Side-chain chemistry in a minibinder against HesB

The starting design was a helical minibinder of 74 residues, for which modelling found no settled position on its target, the Fe-S cluster assembly protein HesB. The structures and binding effects described here, however plausible, were computed and not measured.

Target sequence: MLTLTENASTIIKTITGSGEESETSGLRISSETSDSPDLSVAAAGGPEPSDQVIEEGGARVFLEENAAVTLDDKVLDAQVDSSGAVQFTLIQQAS

Starting design: SMSMLEILAIFARFKMIFNSVGGSLEKFEEAIKKRFRGKLKKVKKAMEELKKEFKGTDSEEMVDIILKILEKNN

Here is the predicted structure of the unmutated complex.
């Protein structure tokens, strides 16, 4: 199961949530295939019916079926650069 | 007090909102007032701190635009 660093949880919660928006919003991650490093990331108001839902540190992440397979053994980290762009990084889970 | 990571995440959210309204300053201001209602002082303080970090960078202009909106609605 994908896990989040504290940095990732903080950033995802901040960029997808507000006190006046739905409490079901989160970050949706999708992929065309399970063996591609090409992942799409977008804010979403809720999960799609087949998404895996991960809730950690107040953040919600919705994984499309292919992405759920690709990310099953990963840790999601995040940073914000000086331009305000969010940079996501995948780290192999420790054994 | 807010960490720099939390401050940067707020800035990233402003950038996402700005893009979501197609770069319209009028719609941007309305979105900020709605989404940050009750938090304008805290967010203003965060952007003031960020302005120091971004002084002389390409991002300084966006921080200044945000600060003007936050000051106007104080």
């Amino acid at each position: 199961m994908l896990t989040l660093t504290e940095n990732a949880s903080t950033i995802i919660k901040t960029i997808t949530g507000s006190g006046e928006e739905s409490e079901t919003s989160g970050l949706r991650i999708s992929s065309e295939t399970s063996d591609s490093p090409d992942l799409s990331v977008a804010a979403a108001g809720g999960p799609e019916p087949s998404d895996q839902v991960i809730e950690e540190g107040g953040a919600r992440v919705f994984l499309e079926e292919n992405a759920a397979v690709t990310l099953d053994d990963k840790v999601l980290d995040a940073q914000v650069d000086s331009s305000g762009a969010v940079q996501f990084t995948l780290i192999q889970q420790a054994s | 007090s807010m960490s720099m990571l939390e401050i940067l995440a707020i800035f990233a959210r402003f950038k996402m909102i700005f893009n979501s309204v197609g770069g319209s300053l009028e719609k941007f201001e309305e979105a900020i007032k709605k989404r940050f209602r009750g938090k304008l002082k805290k967010v203003k303080k965060a952007m003031e701190e960020l302005k120091k970090e971004f002084k002389g960078t390409d991002s300084e202009e966006m921080v200044d635009i945000i600060l003007k909106i936050l000051e106007k609605n104080n």

Each variant was made from the best design so far and compared with it. Residues belong to the binder unless marked as the target's.

1. R37→K exchanged one positive loop residue for another, with no reliable starting contacts to go by. The modelled interaction stayed about the same, and the mutation was dropped. K37 formed no lasting contact with the target.

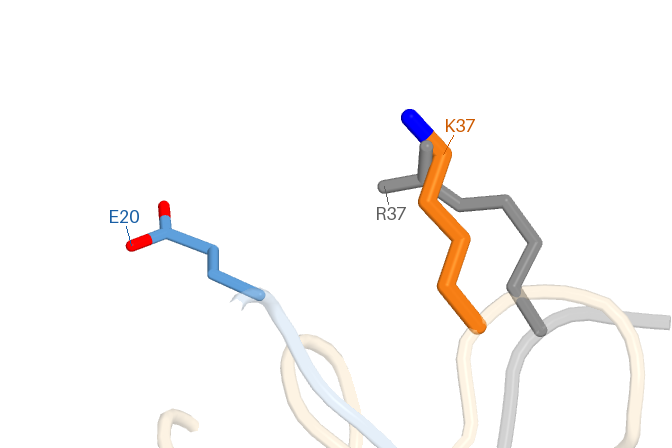
R37→K near target E20, with the old side chain gray, the new one orange and target residues blue. Each close-up shows one of several predicted models, with close polar atoms joined by dashes; the text counts only contacts that most of the models share.

2. S24→D placed a negative charge at another loop position whose contacts were uncertain. Predicted binding hardly moved, so the start remained the best design so far. The aspartate found no steady partner on HesB.

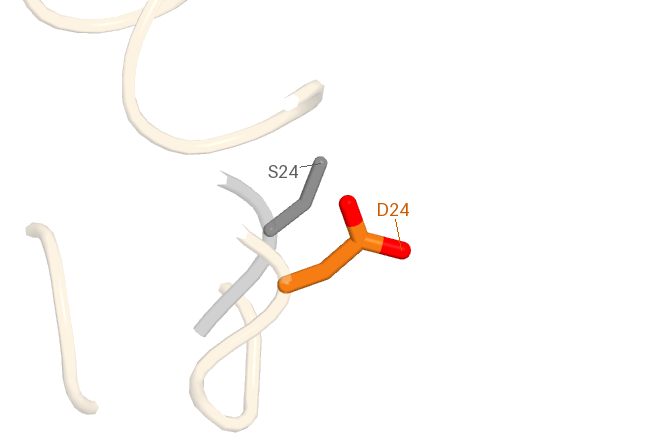
S24→D, with no target residue close enough to be drawn.

3. F54→L replaced an aromatic ring in helix 3, also without defined contacts. The modelled interaction became far stronger, and the mutation was kept. The binder now had a definite position, with L54 against target S82. The smaller leucine may have fitted where the rigid ring could not.

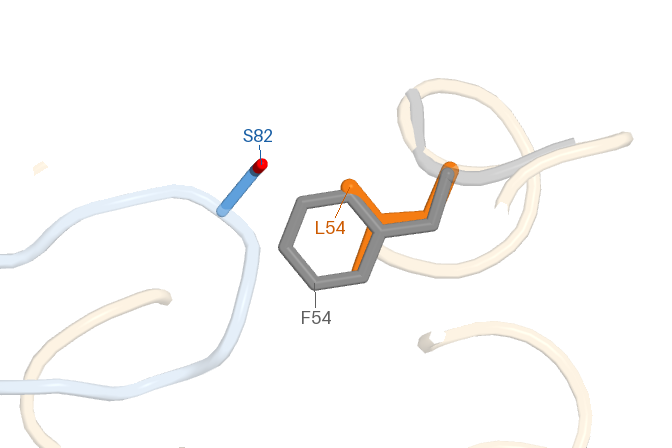
F54→L beside target S82.

4. K39→R altered a loop lysine that formed a salt bridge with target E20. This strengthened the modelled interaction and was carried forward. R39 lay against target E20 and paired with both it and target E21, probably because arginine's broad charged group can span neighbouring carboxylates. R35 also gained packing and a salt bridge with target E21.

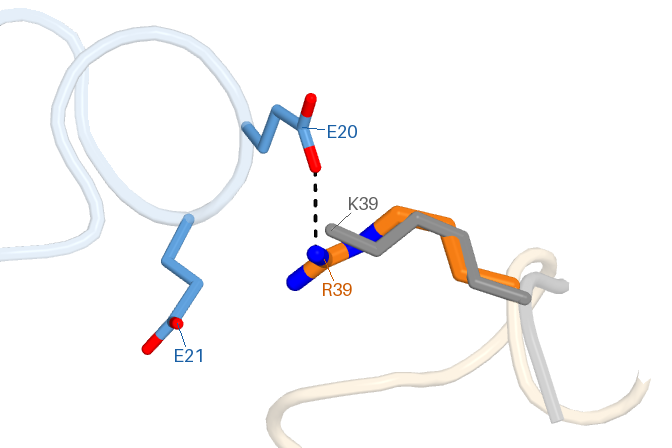
K39→R with target E20 and E21.

5. F11→H + R35→N changed a helix 1 ring resting on target S83 and G84, and the helix 2 arginine paired with target E21. The modelled interaction was far weaker, and neither was kept. H11 still met target S83 and hydrogen-bonded to the backbone of target S82, but left G84 of the target, while S59 lost its own bond to that backbone. N35 only grazed target E21. Lost packing, lost charge or both could have been responsible.

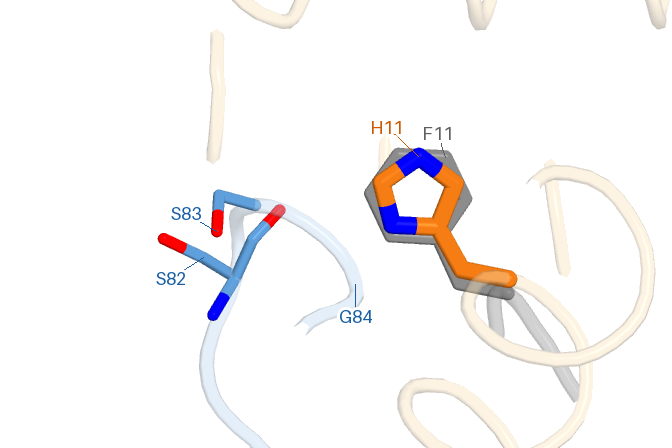
F11→H with target S82, S83 and G84.

6. L8→E put an acid in place of the helix 1 leucine lying against target V80. Predicted binding weakened, so leucine stayed. E8 still reached that valine, but A12 shifted from target G84 to target V80, F11 left target S83, and L54 left target S82. A charge on this nonpolar spot seems to have disturbed the surrounding fit.

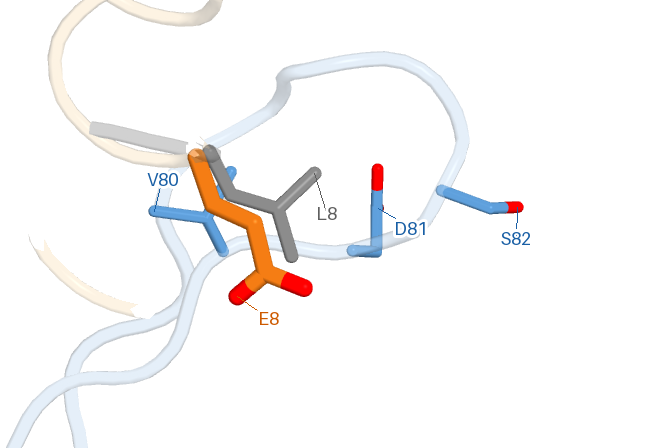
L8→E with target V80, D81 and S82.

7. I10→L reshaped a helix 1 side chain that only brushed target T14. The modelled interaction was essentially unchanged, and the variant was set aside. L10 rested more fully on that threonine, so extra packing here was apparently worth little.

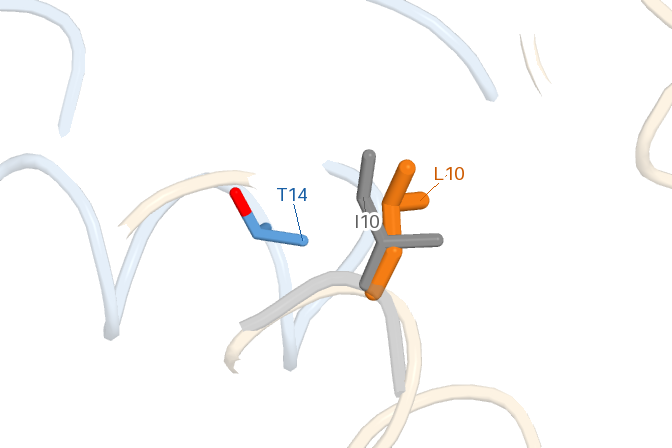
I10→L beside target T14.

8. R13→E + L54→A reversed a charge in helix 1 and shortened the leucine on target S82. R13 had lain against target I15, hydrogen-bonded to its backbone and formed a salt bridge with target E21. The pair made the modelled interaction far weaker and was discarded. No reliable placement remained. Repulsion from target E21 and lost leucine packing were both plausible causes.

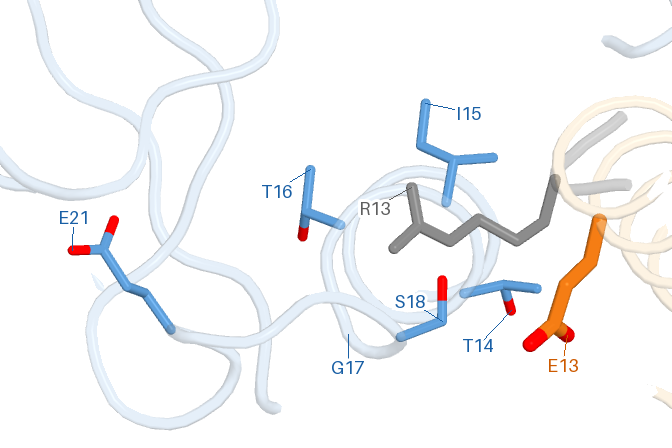
R13→E with target residues T14 to S18 and E21.

9. A9→L enlarged a helix 1 alanine nestled against target I11 and T14. Predicted binding fell sharply, and alanine was retained. The binder no longer settled in a definite position, suggesting that it approached the target helix too closely here to accommodate leucine.

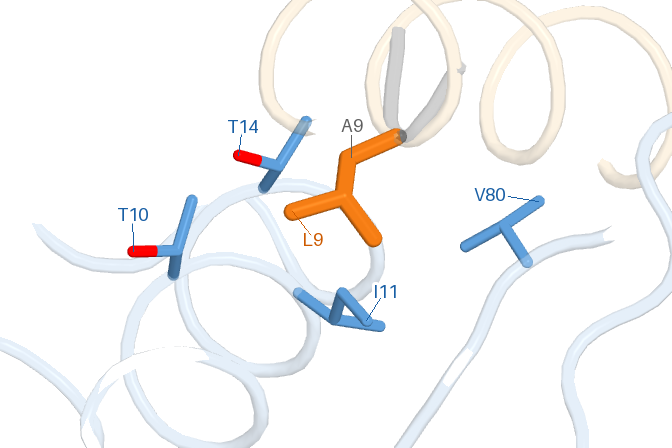
A9→L laid onto the earlier design's pose, with target T10, I11, T14 and V80.

10. R35→H replaced the arginine paired with target E21. The modelled interaction held roughly level, and the best design so far stood. H35 made only glancing contact with that glutamate, so the salt bridge appeared dispensable. This made F11→H the likelier culprit in variant 5, without proving it.

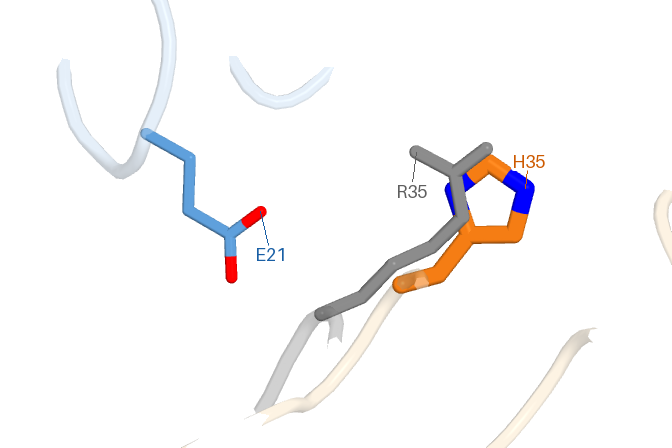
R35→H beside target E21.

11. L5→M + A9→V changed two helix 1 residues: the leucine had covered target N7, T10 and I11, and the alanine target I11 and T14. A far weaker modelled interaction ruled the pair out. The binder could not be placed with confidence. Crowding by the branched valine would agree with variant 9, although methionine may have contributed.

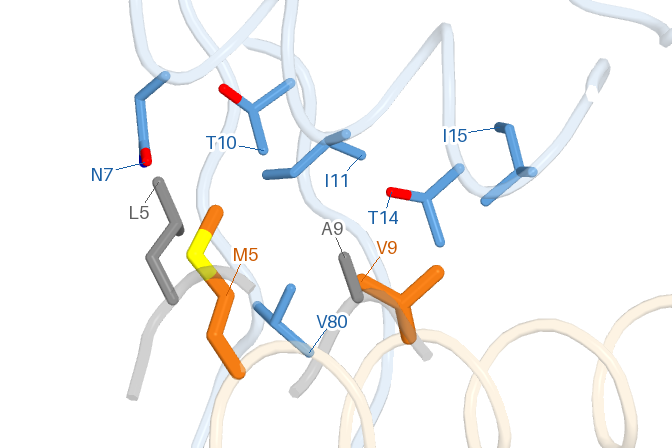
L5→M + A9→V with target N7, T10, I11, T14, I15 and V80.

12. R39→H exchanged the loop arginine that bridged target E20 and E21. The modelled interaction weakened greatly, so arginine stayed. H39 merely skimmed target S18. Being shorter and mostly uncharged, histidine probably could not engage the acidic pair.

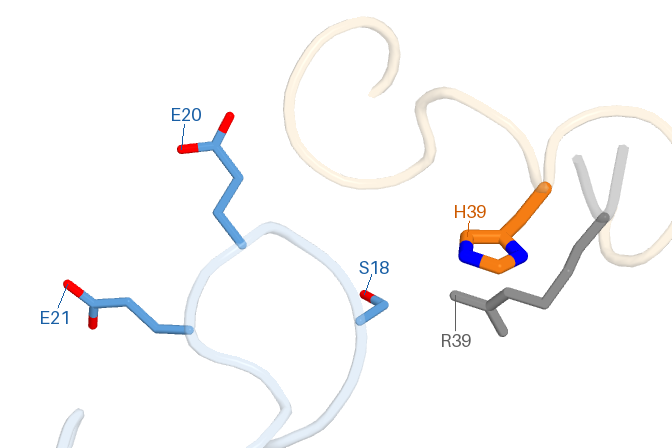
R39→H with target S18, E20 and E21.

13. R13→P + R35→E replaced two arginines paired with target E21, the first of which also held target I15. Predicted binding was much weaker, and the variant was dropped. No dependable arrangement emerged. Proline can distort a helix and cannot supply arginine's hydrogen bond, but this variant did not separate the two mutations.

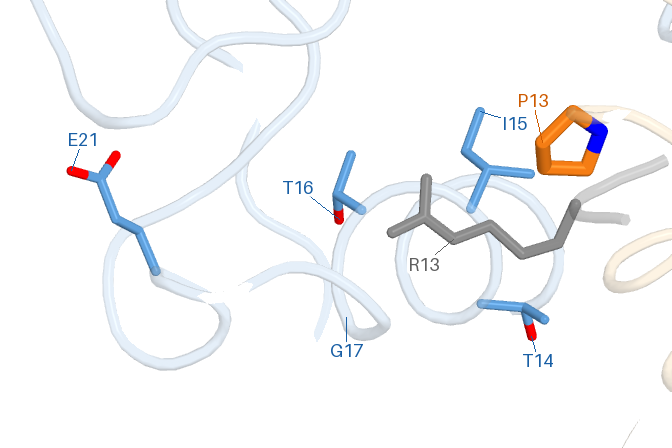
R13→P with target residues T14 to G17 and E21.

14. R13→H changed only the arginine that engaged target I15 and E21. Here the modelled interaction became far weaker, and R13 was retained. The binder again lacked a settled position. This isolated the importance of R13, whose reach, charge and hydrogen bonding histidine presumably could not match.

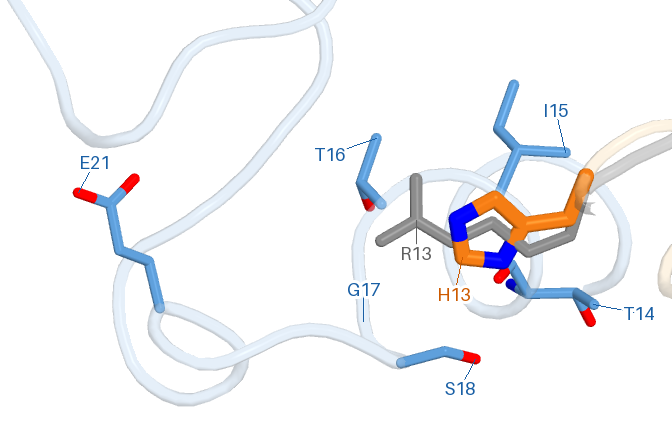
R13→H with target residues T14 to S18 and E21.

15. E6→R reversed the charge of a helix 1 residue in faint contact with target T10. The result was a weaker modelled interaction, and the mutation was not kept. R6 gained a salt bridge with target E20, so the contacts did not explain the loss.

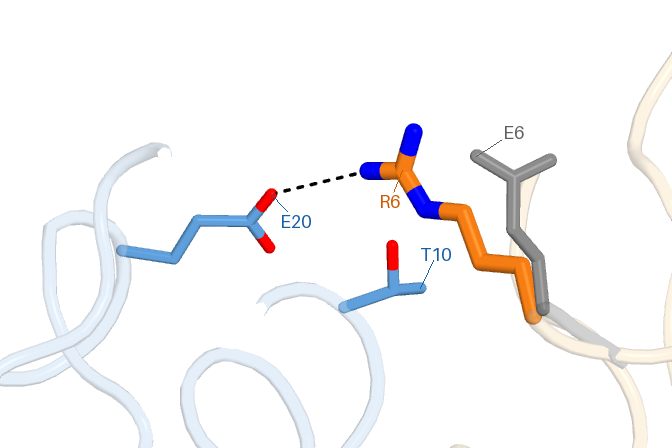
E6→R with target T10 and E20.

16. I10→S + R35→E shrank the residue brushing target T14 and reversed the charge paired with target E21. The modelled interaction grew stronger, and both mutations were carried forward. S10 still only grazed target T14, whereas E35 settled against target G17 and S18, hydrogen-bonding to that serine's backbone and side chain. K34 now paired with target E21 as R13 lost that bridge, and R39 left target E20 and hydrogen-bonded to target S18. This rearranged polar network may explain the gain, though neither mutation was tested alone. It also pointed to proline as the problem in variant 13.

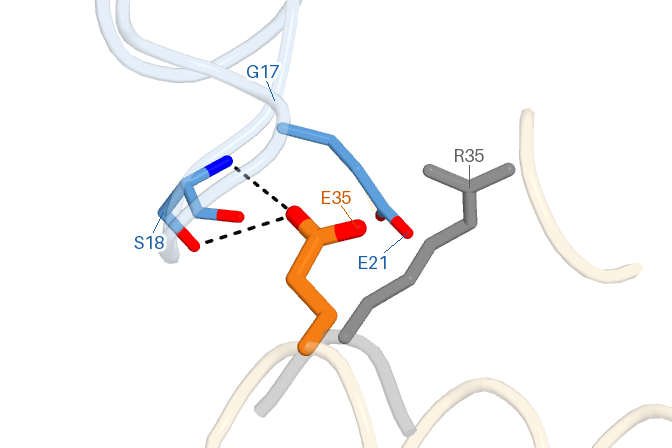
R35→E with target G17, S18 and E21.

17. S10→L + D58→P altered the serine near target T14 and a helix 4 aspartate with no regular target partner. Predicted binding was much as before, and neither was adopted. L10 leaned on target T14, while P58 made no lasting contact. S59 regained its hydrogen bond to the backbone of target S82 and K34 lost its bridge to target E21, changes that may have cancelled out.

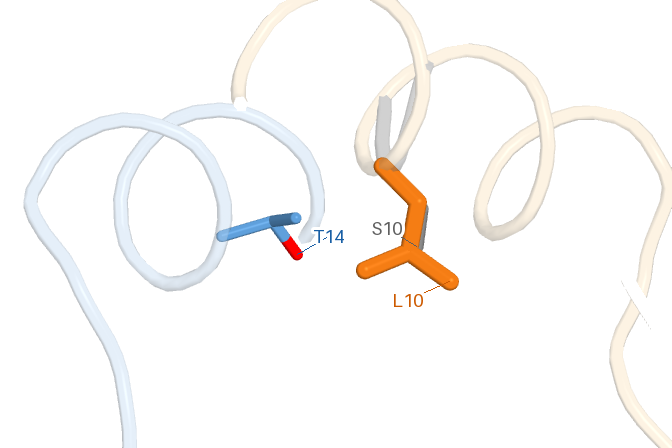
S10→L beside target T14.

18. K15→G + F36→Y removed a helix 1 lysine hydrogen-bonded to the backbone of target S83, and added a hydroxyl to a helix 2 ring just reaching target S18. The modelled interaction came out far weaker, and both were rejected. G15 had no steady contact, Y36 remained marginal, and E35 lost its packing on target G17 and S18. Glycine may have loosened the helix as well as removing the bond, but tyrosine could also have displaced its neighbour E35.

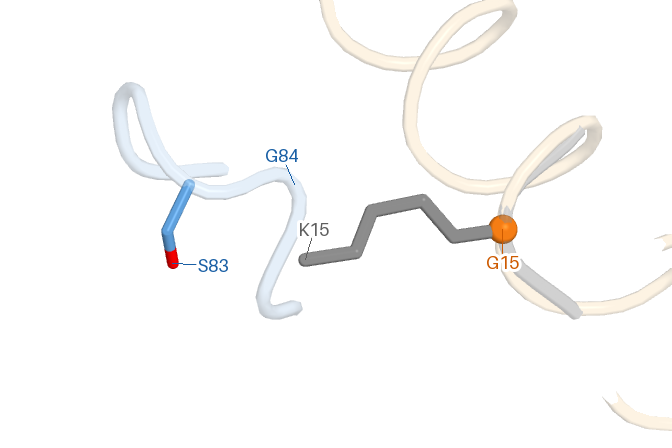
K15→G with target S83 and G84.

The best design overall was variant 16, carrying I10→S + R35→E + K39→R + F54→L. Its predicted binding was far stronger than that of the start, and its interface was modelled with confidence.

Final design: SMSMLEILASFARFKMIFNSVGGSLEKFEEAIKKEFRGRLKKVKKAMEELKKELKGTDSEEMVDIILKILEKNN

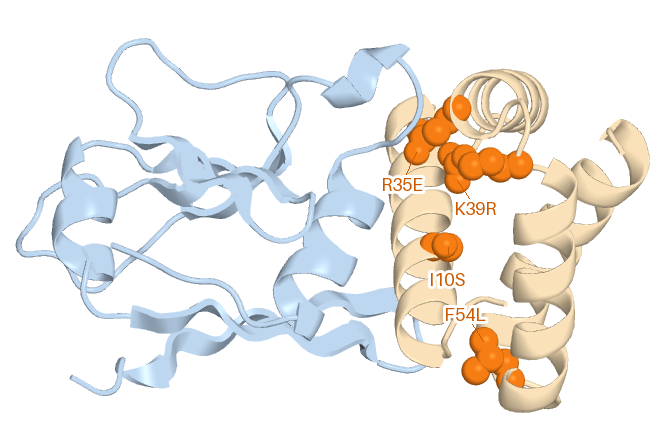
The final complex, with the target pale blue, the binder pale orange and side chains that differ from the start as orange spheres.

Against HesB, the predictions favored a closely fitting, nonpolar face on helix 1: L5 and a small A9 against the target helix around I11, L8 on target V80, F11 and A12 by target G84, and M16 on target I15. Beside this face, long positive side chains, R13 and K15, bonded to the target backbone at I15 and S83. Single mutations supported L8, A9 and R13; the evidence for L5, F11 and K15 came from paired mutations, and A12 and M16 were never varied.

Elsewhere, the predictions favored leucine over phenylalanine at position 54, against target S82, and arginine at position 39, which joined K34 and E35 in a polar network along target G17 to E21. Position 10 tolerated several side chains. The changes to avoid were bulk at position 9, an acid at position 8, arginine at position 6, and loss of the arginine at position 13 or 39. An added contact or salt bridge did not by itself ensure stronger predicted binding.